# Substitutions in a nanobody against a YlxR domain-containing protein

The target was a YlxR domain-containing protein: MAQKRKIPQRKCIVTNEMRPKKELIRIVRTKEGDVFVDETGKKNGRGAYLSKDREVIDKAEKTGALNRQFNAEIEPAIYEELRQIADGTKHAK

The starting nanobody, numbered sequentially along its chain, was: EVQLVESGGGLVKPGGSLRLSCAASGFTFSLYNMAWFRQAPGKEREFVSKITFKGRGTYADSVKGRFTISRDNAKNSLYLQMNSLRAEDTAVYYCARPNVSSPDGLAIWGQGTLVTVSS

This is the structural model for those sequences.
């Protein structure tokens, strides 16, 4: 008996819509209080998800959605990175 | 374009003090968290201190209470005041702008400044 494969979904904290994880960007807060953009989905810490959408990311910054979610200051460079991922622009590593 | 240039290292006796400086250019310094790391001979680079874009500092346990991180956004400068220095603080100290998407070492680093704590 074949079991139907579960497609991982997560809620975008701005839109409140469930989406496949690959359509979202994970942001993580570590135990030490550091906040990172988590491109692998496997970094340790408390996660939150945003749609890969520039308007969603702009709204997250304006409303402080990540600040509330993480109870933390969110470095502006985080939003720059999120916008680049949403726009499909990659930085040289 | 992005540059971090450390200065202020030198030879100091145990119990002494040094103040390290890092001059930043090529980016909007005030928008970034900044950090100090150090590397002793034969060892891996280790975290020393971090300061948020708003000026809140945190420290590795080994330096807490002895080192103070600060920043001056008007001068695009990061500082590390090191007091009560010990031999084990001997290292090259690096100014860093941490990467916001990778703990894997994609940080922008300076060239380092040597601190030697010796009798």
């Amino acid at each position: 008996m074949a079991q139907k494969r579960k497609i991982p979904q997560r809620k975008c904290i701005v839109t409140n819509e469930m989406r496949p994880k690959k359509e979202l960007i994970r942001i993580v807060r570590t135990k030490e209080g550091d906040v990172f953009v988590d491109e692998t989905g496997k970094k340790n810490g408390r996660g939150a998800y945003l749609s890969k959408d520039r308007e969603v990311i702009d709204k997250a910054e304006k409303t402080g959605a990540l600040n509330r979610q993480f109870n933390a200051e969110i470095e502006p460079a985080i939003y720059e990175e999120l916008r680049q991922i949403a726009d499909g622009t990659k930085h040289a590593k | 374009e992005v540059q971090l240039v450390e200065s202020g290292g030198g030879l100091v006796k145990p119990g002494g003090s040094l103040r390290l400086s890092c001059a930043a250019s090529g980016f909007t310094f005030s928008l970034y968290n900044m950090a100090w790391f150090r590397q002793a001979p034969g060892k891996e680079r280790e975290f020393v201190s971090k300061i948020t874009f708003k000026g809140r500092g945190t420290y590795a346990d080994s330096v807490k209470g002895r080192f103070t991180i600060s920043r001056d956004n008007a001068k695009n400068s990061l500082y590390l005041q090191m007091n009560s220095l010990r031999a084990e603080d001997t290292a090259v100290y690096y100014c860093a702008r941490p990467n916001v998407s990778s703990p894997d070492g994609l940080a922008i680093w300076g060239q380092g400044t040597l601190v030697t704590v010796s009798s």

All structures and outcomes described here were predicted by a model, and none was tested experimentally.

## The CDR2 and CDR3 loops

Round 1 introduced T52N and S101T, and the nanobody's predicted grip on the target tightened. In CDR2, Thr52 had lacked a steady partner, whereas Asn52 hydrogen-bonded to the target's Glu73. In CDR3, Thr101 gave up serine's hydrogen bond to target Glu81 but packed against both that residue and target Glu39. Either the amide's reach or threonine's extra methyl group could have helped. This variant became the template, the design on which further substitutions were made.

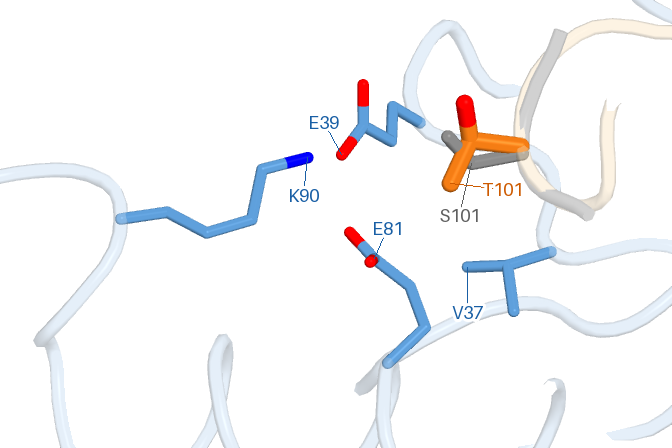
S101T near target Glu39 and Glu81, with the old side chain in gray, the new one in orange and target residues in blue. These views use one predicted model apiece and draw its polar contacts as dashes; the text goes by what most predictions agree on, which may be fewer bonds.

Round 2 tried F53N and P103Y, and modelled binding moved sharply downward from the template. Phe53 had lain across the target's Glu73, Ile74, Glu75 and Pro76, of which the smaller, polar Asn53 reached only Pro76. Position 103 exchanged target Phe36 for Glu39. Losing the broad aromatic face at 53 was a plausible cause, though the pairing left it unproven.

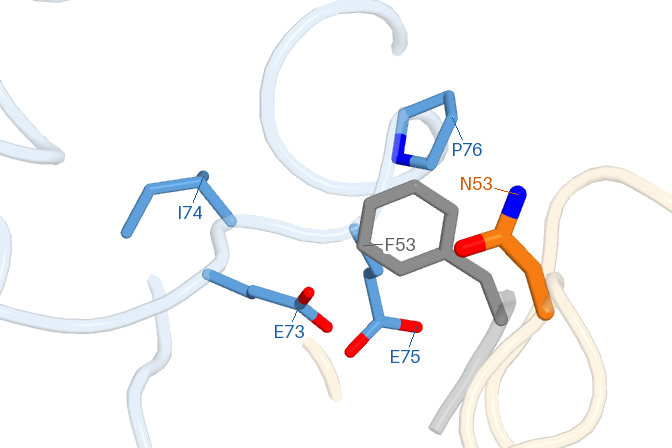
F53N beside target Glu73, Ile74, Glu75 and Pro76.

In round 3, what N52Y and T101Y did to predicted binding was weaken it. Tyr52 lost the hydrogen bond to target Glu73. Tyr101 spread over the target's Val37, Glu39, Glu81 and His91, hydrogen-bonding to the last two, but these added contacts did not make a better design.

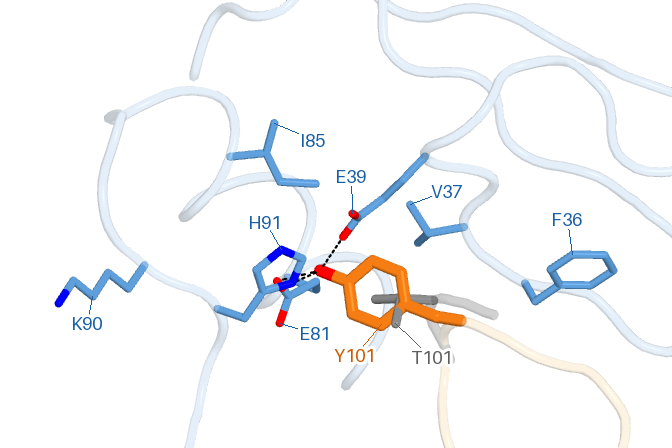
T101Y among target Val37, Glu39, Glu81 and His91.

Incorporating N52T and D104F in round 4 left computed affinity about the same, and the template was kept. This time Thr52 did hydrogen-bond to target Glu73, so that bond did not require asparagine. Phe104 surrendered aspartate's salt bridge with target Lys43 and only grazed target Asp34, suggesting that the bridge was dispensable or its loss was offset.

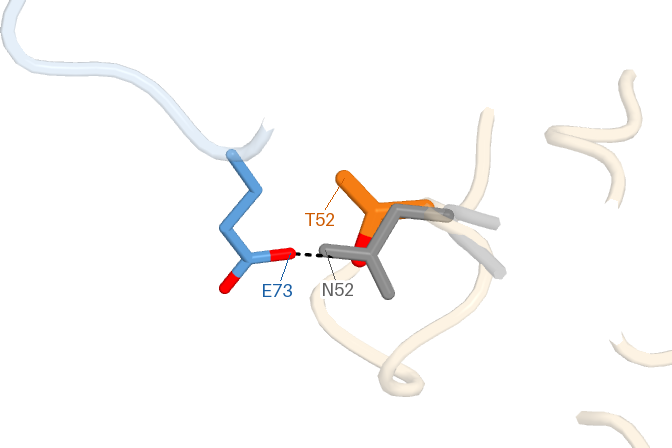
N52T next to target Glu73.

For R56P and P103L in round 5, the model's call was worse binding. Arg56 had only brushed target Glu73, and Pro56 found no lasting partner. Leu103 lost proline's packing on target Phe36 and hardly reached target Thr40. Hydrogen bonds from the binder's Leu31 and Asn52 also disappeared, so adding one proline and removing another may have changed how the loops sat.

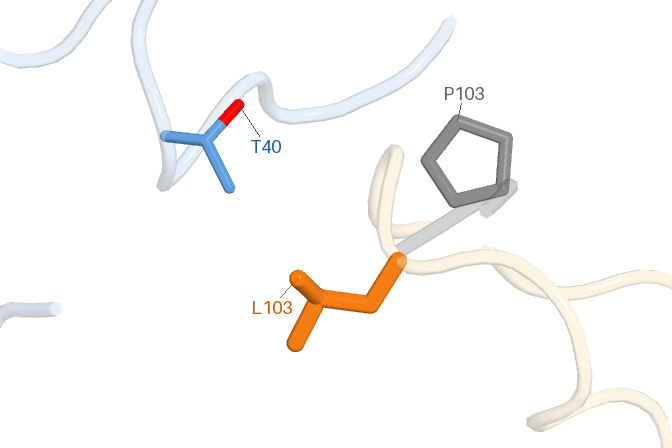
P103L near target Thr40, with the old binder laid onto the new pose.

## Around the target's Asp34 and Glu73 to Pro76

With K50S and R56E in round 6, the predicted grip loosened greatly. Lys50 in CDR2 had formed a salt bridge with target Asp34, and the variant could not be placed reliably, leaving its contacts unknown. Removing two positive charges and adding a negative one probably suited this acidic surface poorly.

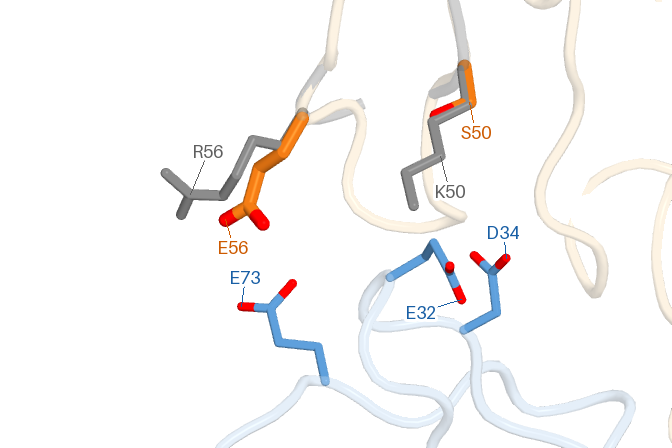
K50S and R56E near target Glu32, Asp34 and Glu73, with the variant laid onto the earlier design's pose.

After K50V and F53K in round 7, binding fell far below the template's, per the model. No trustworthy pose emerged. Valine could not reproduce the salt bridge to target Asp34, and flexible lysine lacked the flat ring of Phe53. A positive charge at a position facing the target's glutamates was not enough to compensate.

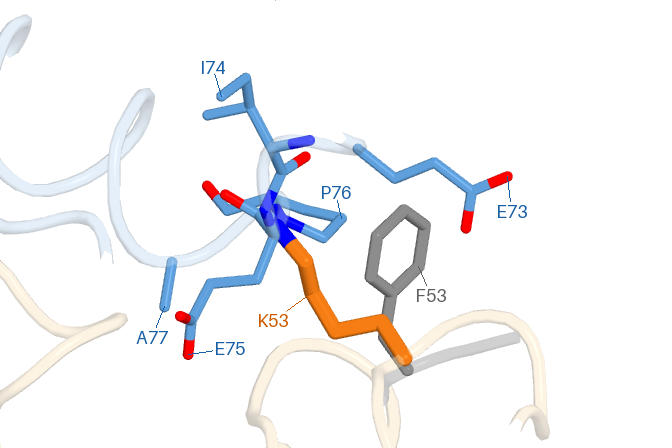
F53K beside target Glu73 through Ala77, with the variant laid onto the earlier design's pose.

The predicted effect of N33K and F53D in round 8 was to weaken binding severely, again without a dependable pose. Asn33 in CDR1 had hydrogen-bonded to and packed against target Glu75. Lysine may have been too long for that arrangement, while Asp53 would have put a negative charge near target Glu73 and Glu75.

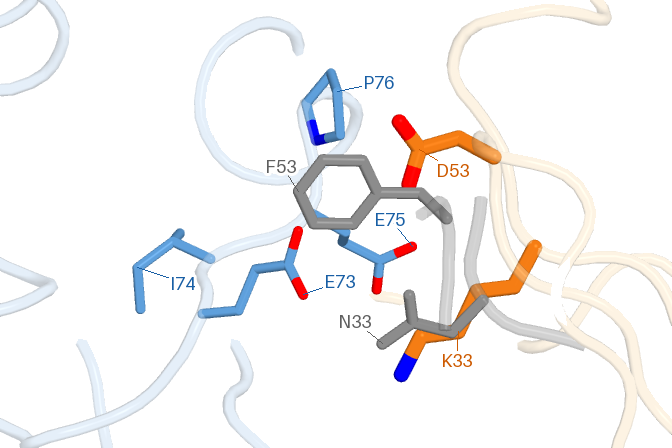
F53D and N33K with target Glu73, Ile74, Glu75 and Pro76.

## CDR1 and CDR3 along the target's helix

Incorporating L31D and T101R in round 9 boosted predicted affinity. Arg101 formed salt bridges with the target's Glu39 and Glu81, where threonine had only packed, and also reached target Ile85. A long, positive side chain was a natural match for those carboxylates. In CDR1, Asp31 kept its contact with target Pro76 and its backbone hydrogen bond to target Ala77, but no longer packed on the latter. The binder's Asn33 and Asn52 each lost a hydrogen bond. The new bridges offered a likely explanation, although neither substitution was tested alone. Both were carried forward in the new template.

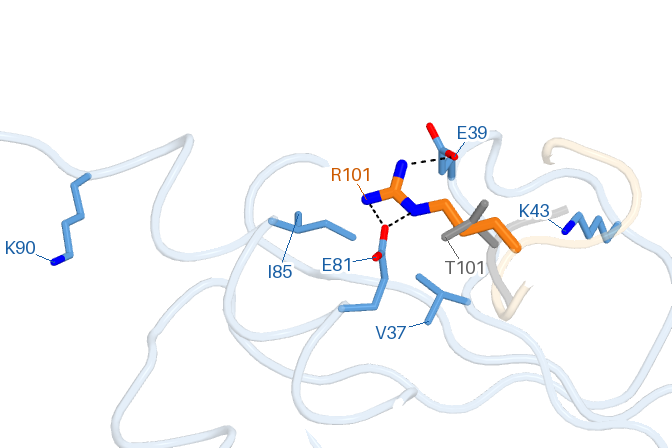
T101R among target Glu39, Glu81 and Ile85.

Round 10 brought D31P and R56Y, and the prediction was much worse binding. Pro31 retained the contacts with target Pro76 and Ala77, and Tyr56 lost only a glancing touch on target Glu73. The contacts did not explain so large a decline.

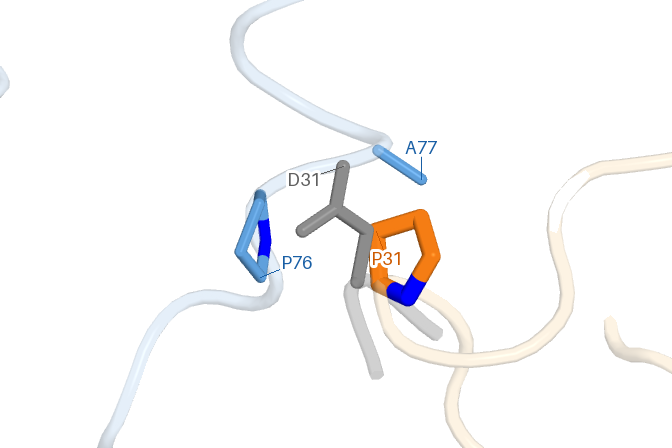
D31P beside target Pro76 and Ala77.

The modelled grip of the N33S and S102D variant in round 11 loosened markedly. Ser33 still hydrogen-bonded to target Glu75 but no longer packed against it. Position 102 traded packing on target Phe36 for a salt bridge with target Lys43. The lost packing, or an added negative charge near an acidic region, may have outweighed that bridge.

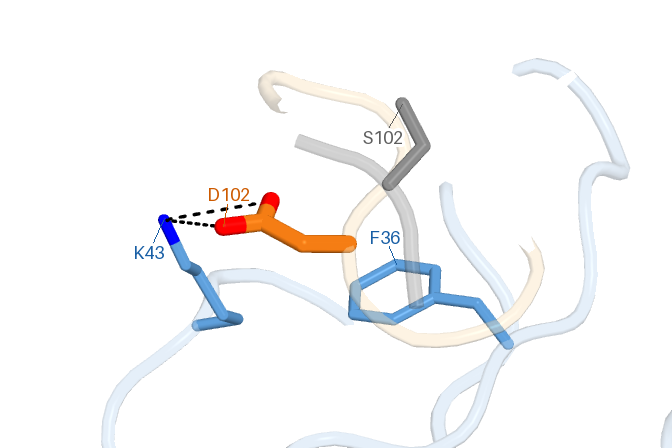
S102D with target Phe36 and Lys43.

Per the model, binding after D31K and R101K in round 12 moved neither appreciably up nor down, and the template stayed. Lys31 kept the existing contacts and added a salt bridge to target Glu80. Lys101 bridged to target Glu81 but lost target Glu39 and Ile85. A gain at one site may have balanced a loss at the other, or both may have mattered little.

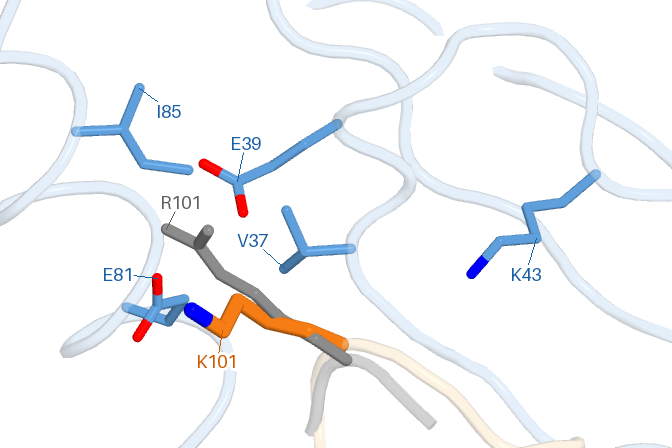
R101K near target Glu39, Glu81 and Ile85.

What R101S and S102R did in round 13 was leave predicted binding roughly as it was, so neither was adopted. Ser101 replaced the salt bridges to target Glu39 and Glu81 with hydrogen bonds. Arg102 lost the packing on target Phe36 and only skimmed target Val37. Arginine at 101 was therefore replaceable here, perhaps because the loop kept both its polar contacts and its net charge.

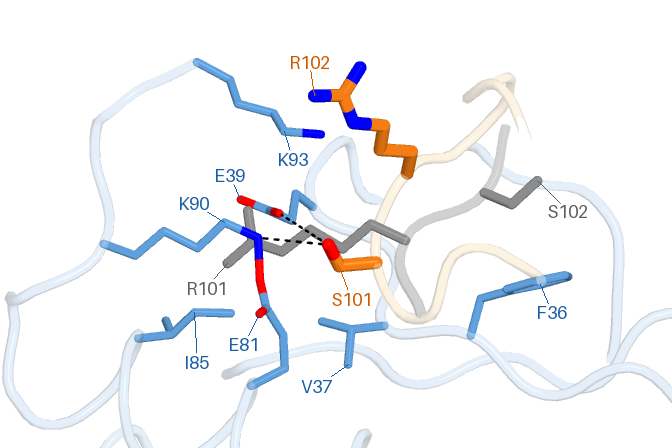
R101S and S102R near target Phe36, Val37, Glu39 and Glu81.

Incorporating Y32L and R101H in round 14 greatly reduced expected affinity, and the model settled on no convincing arrangement. Tyr32 in CDR1 had rested on target Ala77, a contact that leucine might not have reproduced. Histidine, shorter than arginine and mostly neutral, was also unlikely to preserve the salt bridges at 101.

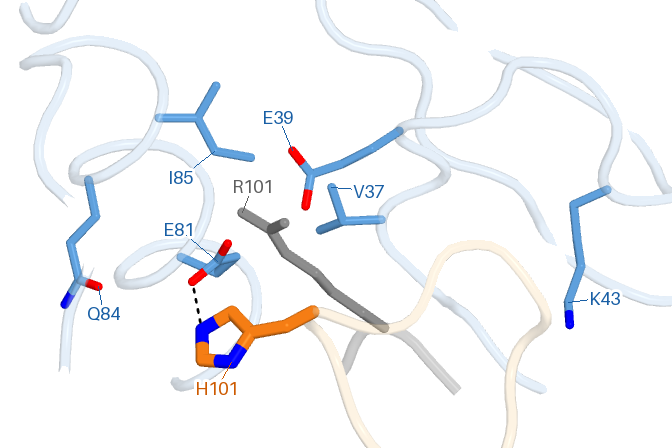
R101H among target Glu39, Glu81 and Ile85.

## Around the target's Glu75 and Val37

On D31L and F53I in round 15, the computed verdict was far worse binding, with no reliable pose. Leu31 had been accommodated in earlier templates, which cast more suspicion on Ile53. Although hydrophobic, branched isoleucine probably could not cover target Glu73 through Pro76 as a flat ring had.

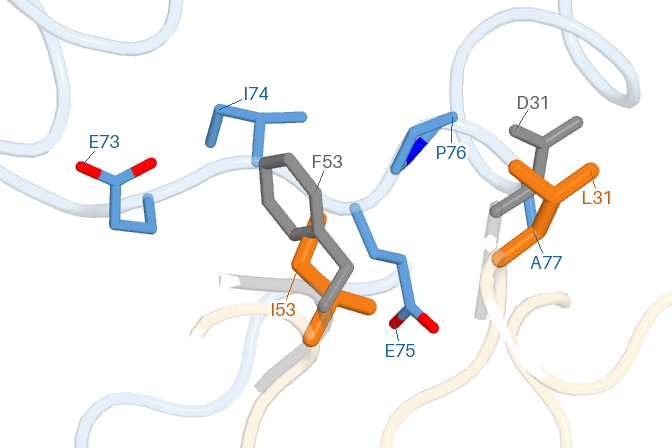
F53I and D31L along target Glu73 through Ala77.

With N33G and N99H in round 16, the predicted grip loosened. Gly33, having no side chain, held target Glu75 only through a backbone hydrogen bond. In CDR3, His99 packed on target Phe36, which asparagine had scarcely touched, and the binder's Ser102 gained backbone hydrogen bonds to target Val37 and Glu39. These gains may have been too small to repay the loss at 33.

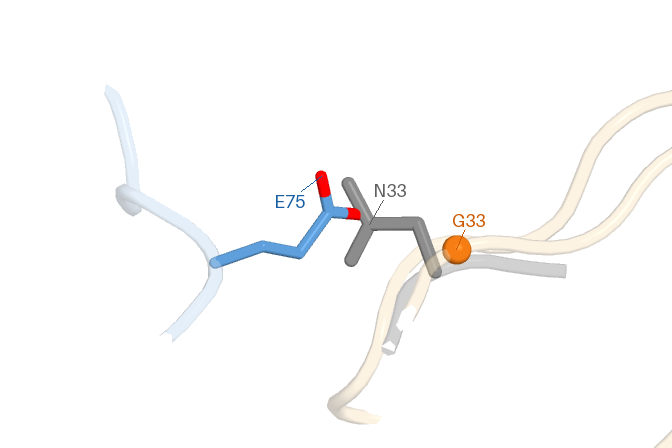
N33G next to target Glu75.

After N33H and R101Y in round 17, modelled binding moved downward. His33 kept both the hydrogen bond and the packing with target Glu75. Tyr101 packed broadly and hydrogen-bonded to target Glu81 but could form no salt bridges, and the binder's Phe53 lost touch with target Glu73. The missing charge was one plausible cause.

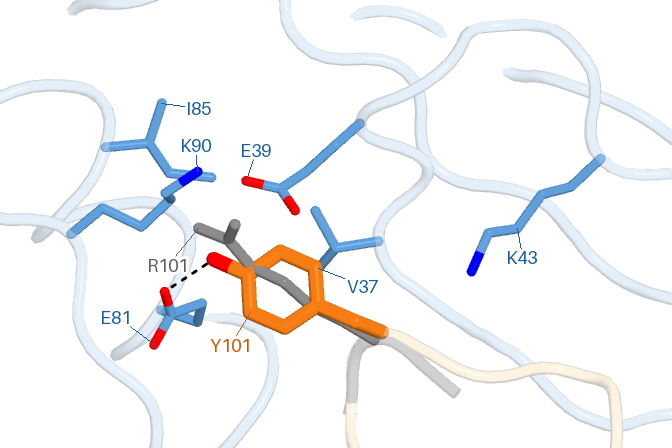
R101Y among target Val37, Glu39, Lys43, Glu81 and Lys90.

The effect of N52S and F53Y in round 18 was to weaken predicted binding. Ser52 hydrogen-bonded to target Glu73, which Asn52 hardly reached in this template. Tyr53 still covered target Ile74 through Pro76 but not Glu73, and the binder's Lys54 lost its salt bridge to that glutamate. Even these conservative changes appeared to disturb the fit of CDR2.

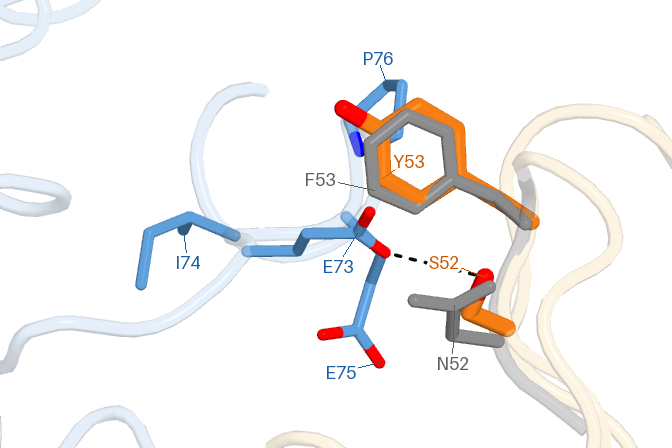
F53Y and N52S beside target Glu73 through Pro76.

Incorporating N52W and V100A in round 19 sharply reduced computed affinity and left the pose uncertain. Val100 had paired its backbone with target Val37 while its side chain nestled against target Ala77, Ile78 and Glu81. Alanine would have filled less of that space, and bulky tryptophan may have crowded CDR2.

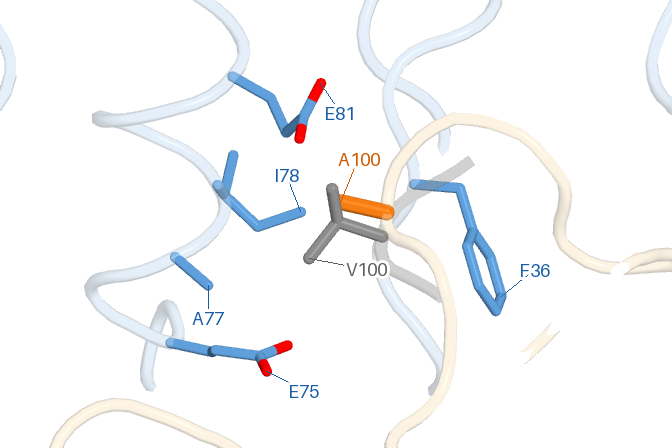
V100A near target Ala77, Ile78 and Glu81.

## The interface as a whole

The best design was the template from round 9: EVQLVESGGGLVKPGGSLRLSCAASGFTFSDYNMAWFRQAPGKEREFVSKINFKGRGTYADSVKGRFTISRDNAKNSLYLQMNSLRAEDTAVYYCARPNVRSPDGLAIWGQGTLVTVSS

It differed from the start by L31D, T52N and S101R. Its predicted binding was far better than the starting nanobody's, and its interface was modelled with moderate confidence.

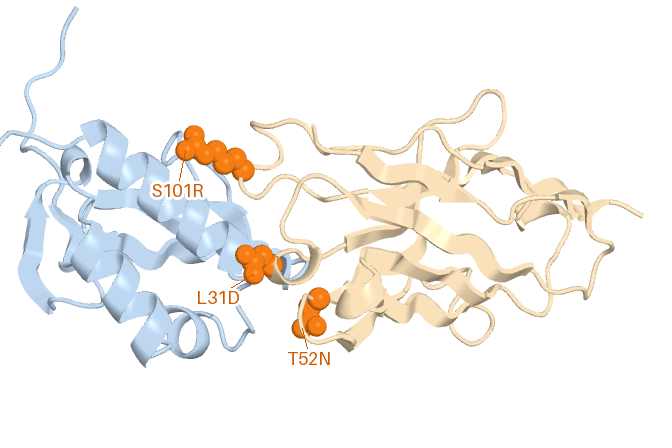
The whole final complex, with the target in pale blue, the binder in pale orange and the side chains that differ from the start as orange spheres.

The predictions favored a binder that met this acidic surface with positive charge and closely fitted packing. That meant a phenylalanine ring at 53 over target Glu73 to Pro76, asparagine at 33 against target Glu75, tyrosine at 32 on target Ala77, and valine at 100 between the target's strand and helix. It also meant lysines at 50 and 54 for target Asp34 and Glu73, and arginine at 101 for target Glu39 and Glu81. Lysine or serine at 101 did about as well when a positive residue was added elsewhere, and position 31 accepted either charge.

The predictions disfavored variants that replaced the binder's Phe53, Asn33, Lys50 or Arg56, shrank Tyr32 or Val100, put an aromatic ring at 101, or added an acid at 53, 56 or 102. Because substitutions always came in pairs, each preference remained an inference, best supported at positions 53 and 33, where several different replacements all accompanied weaker predicted binding.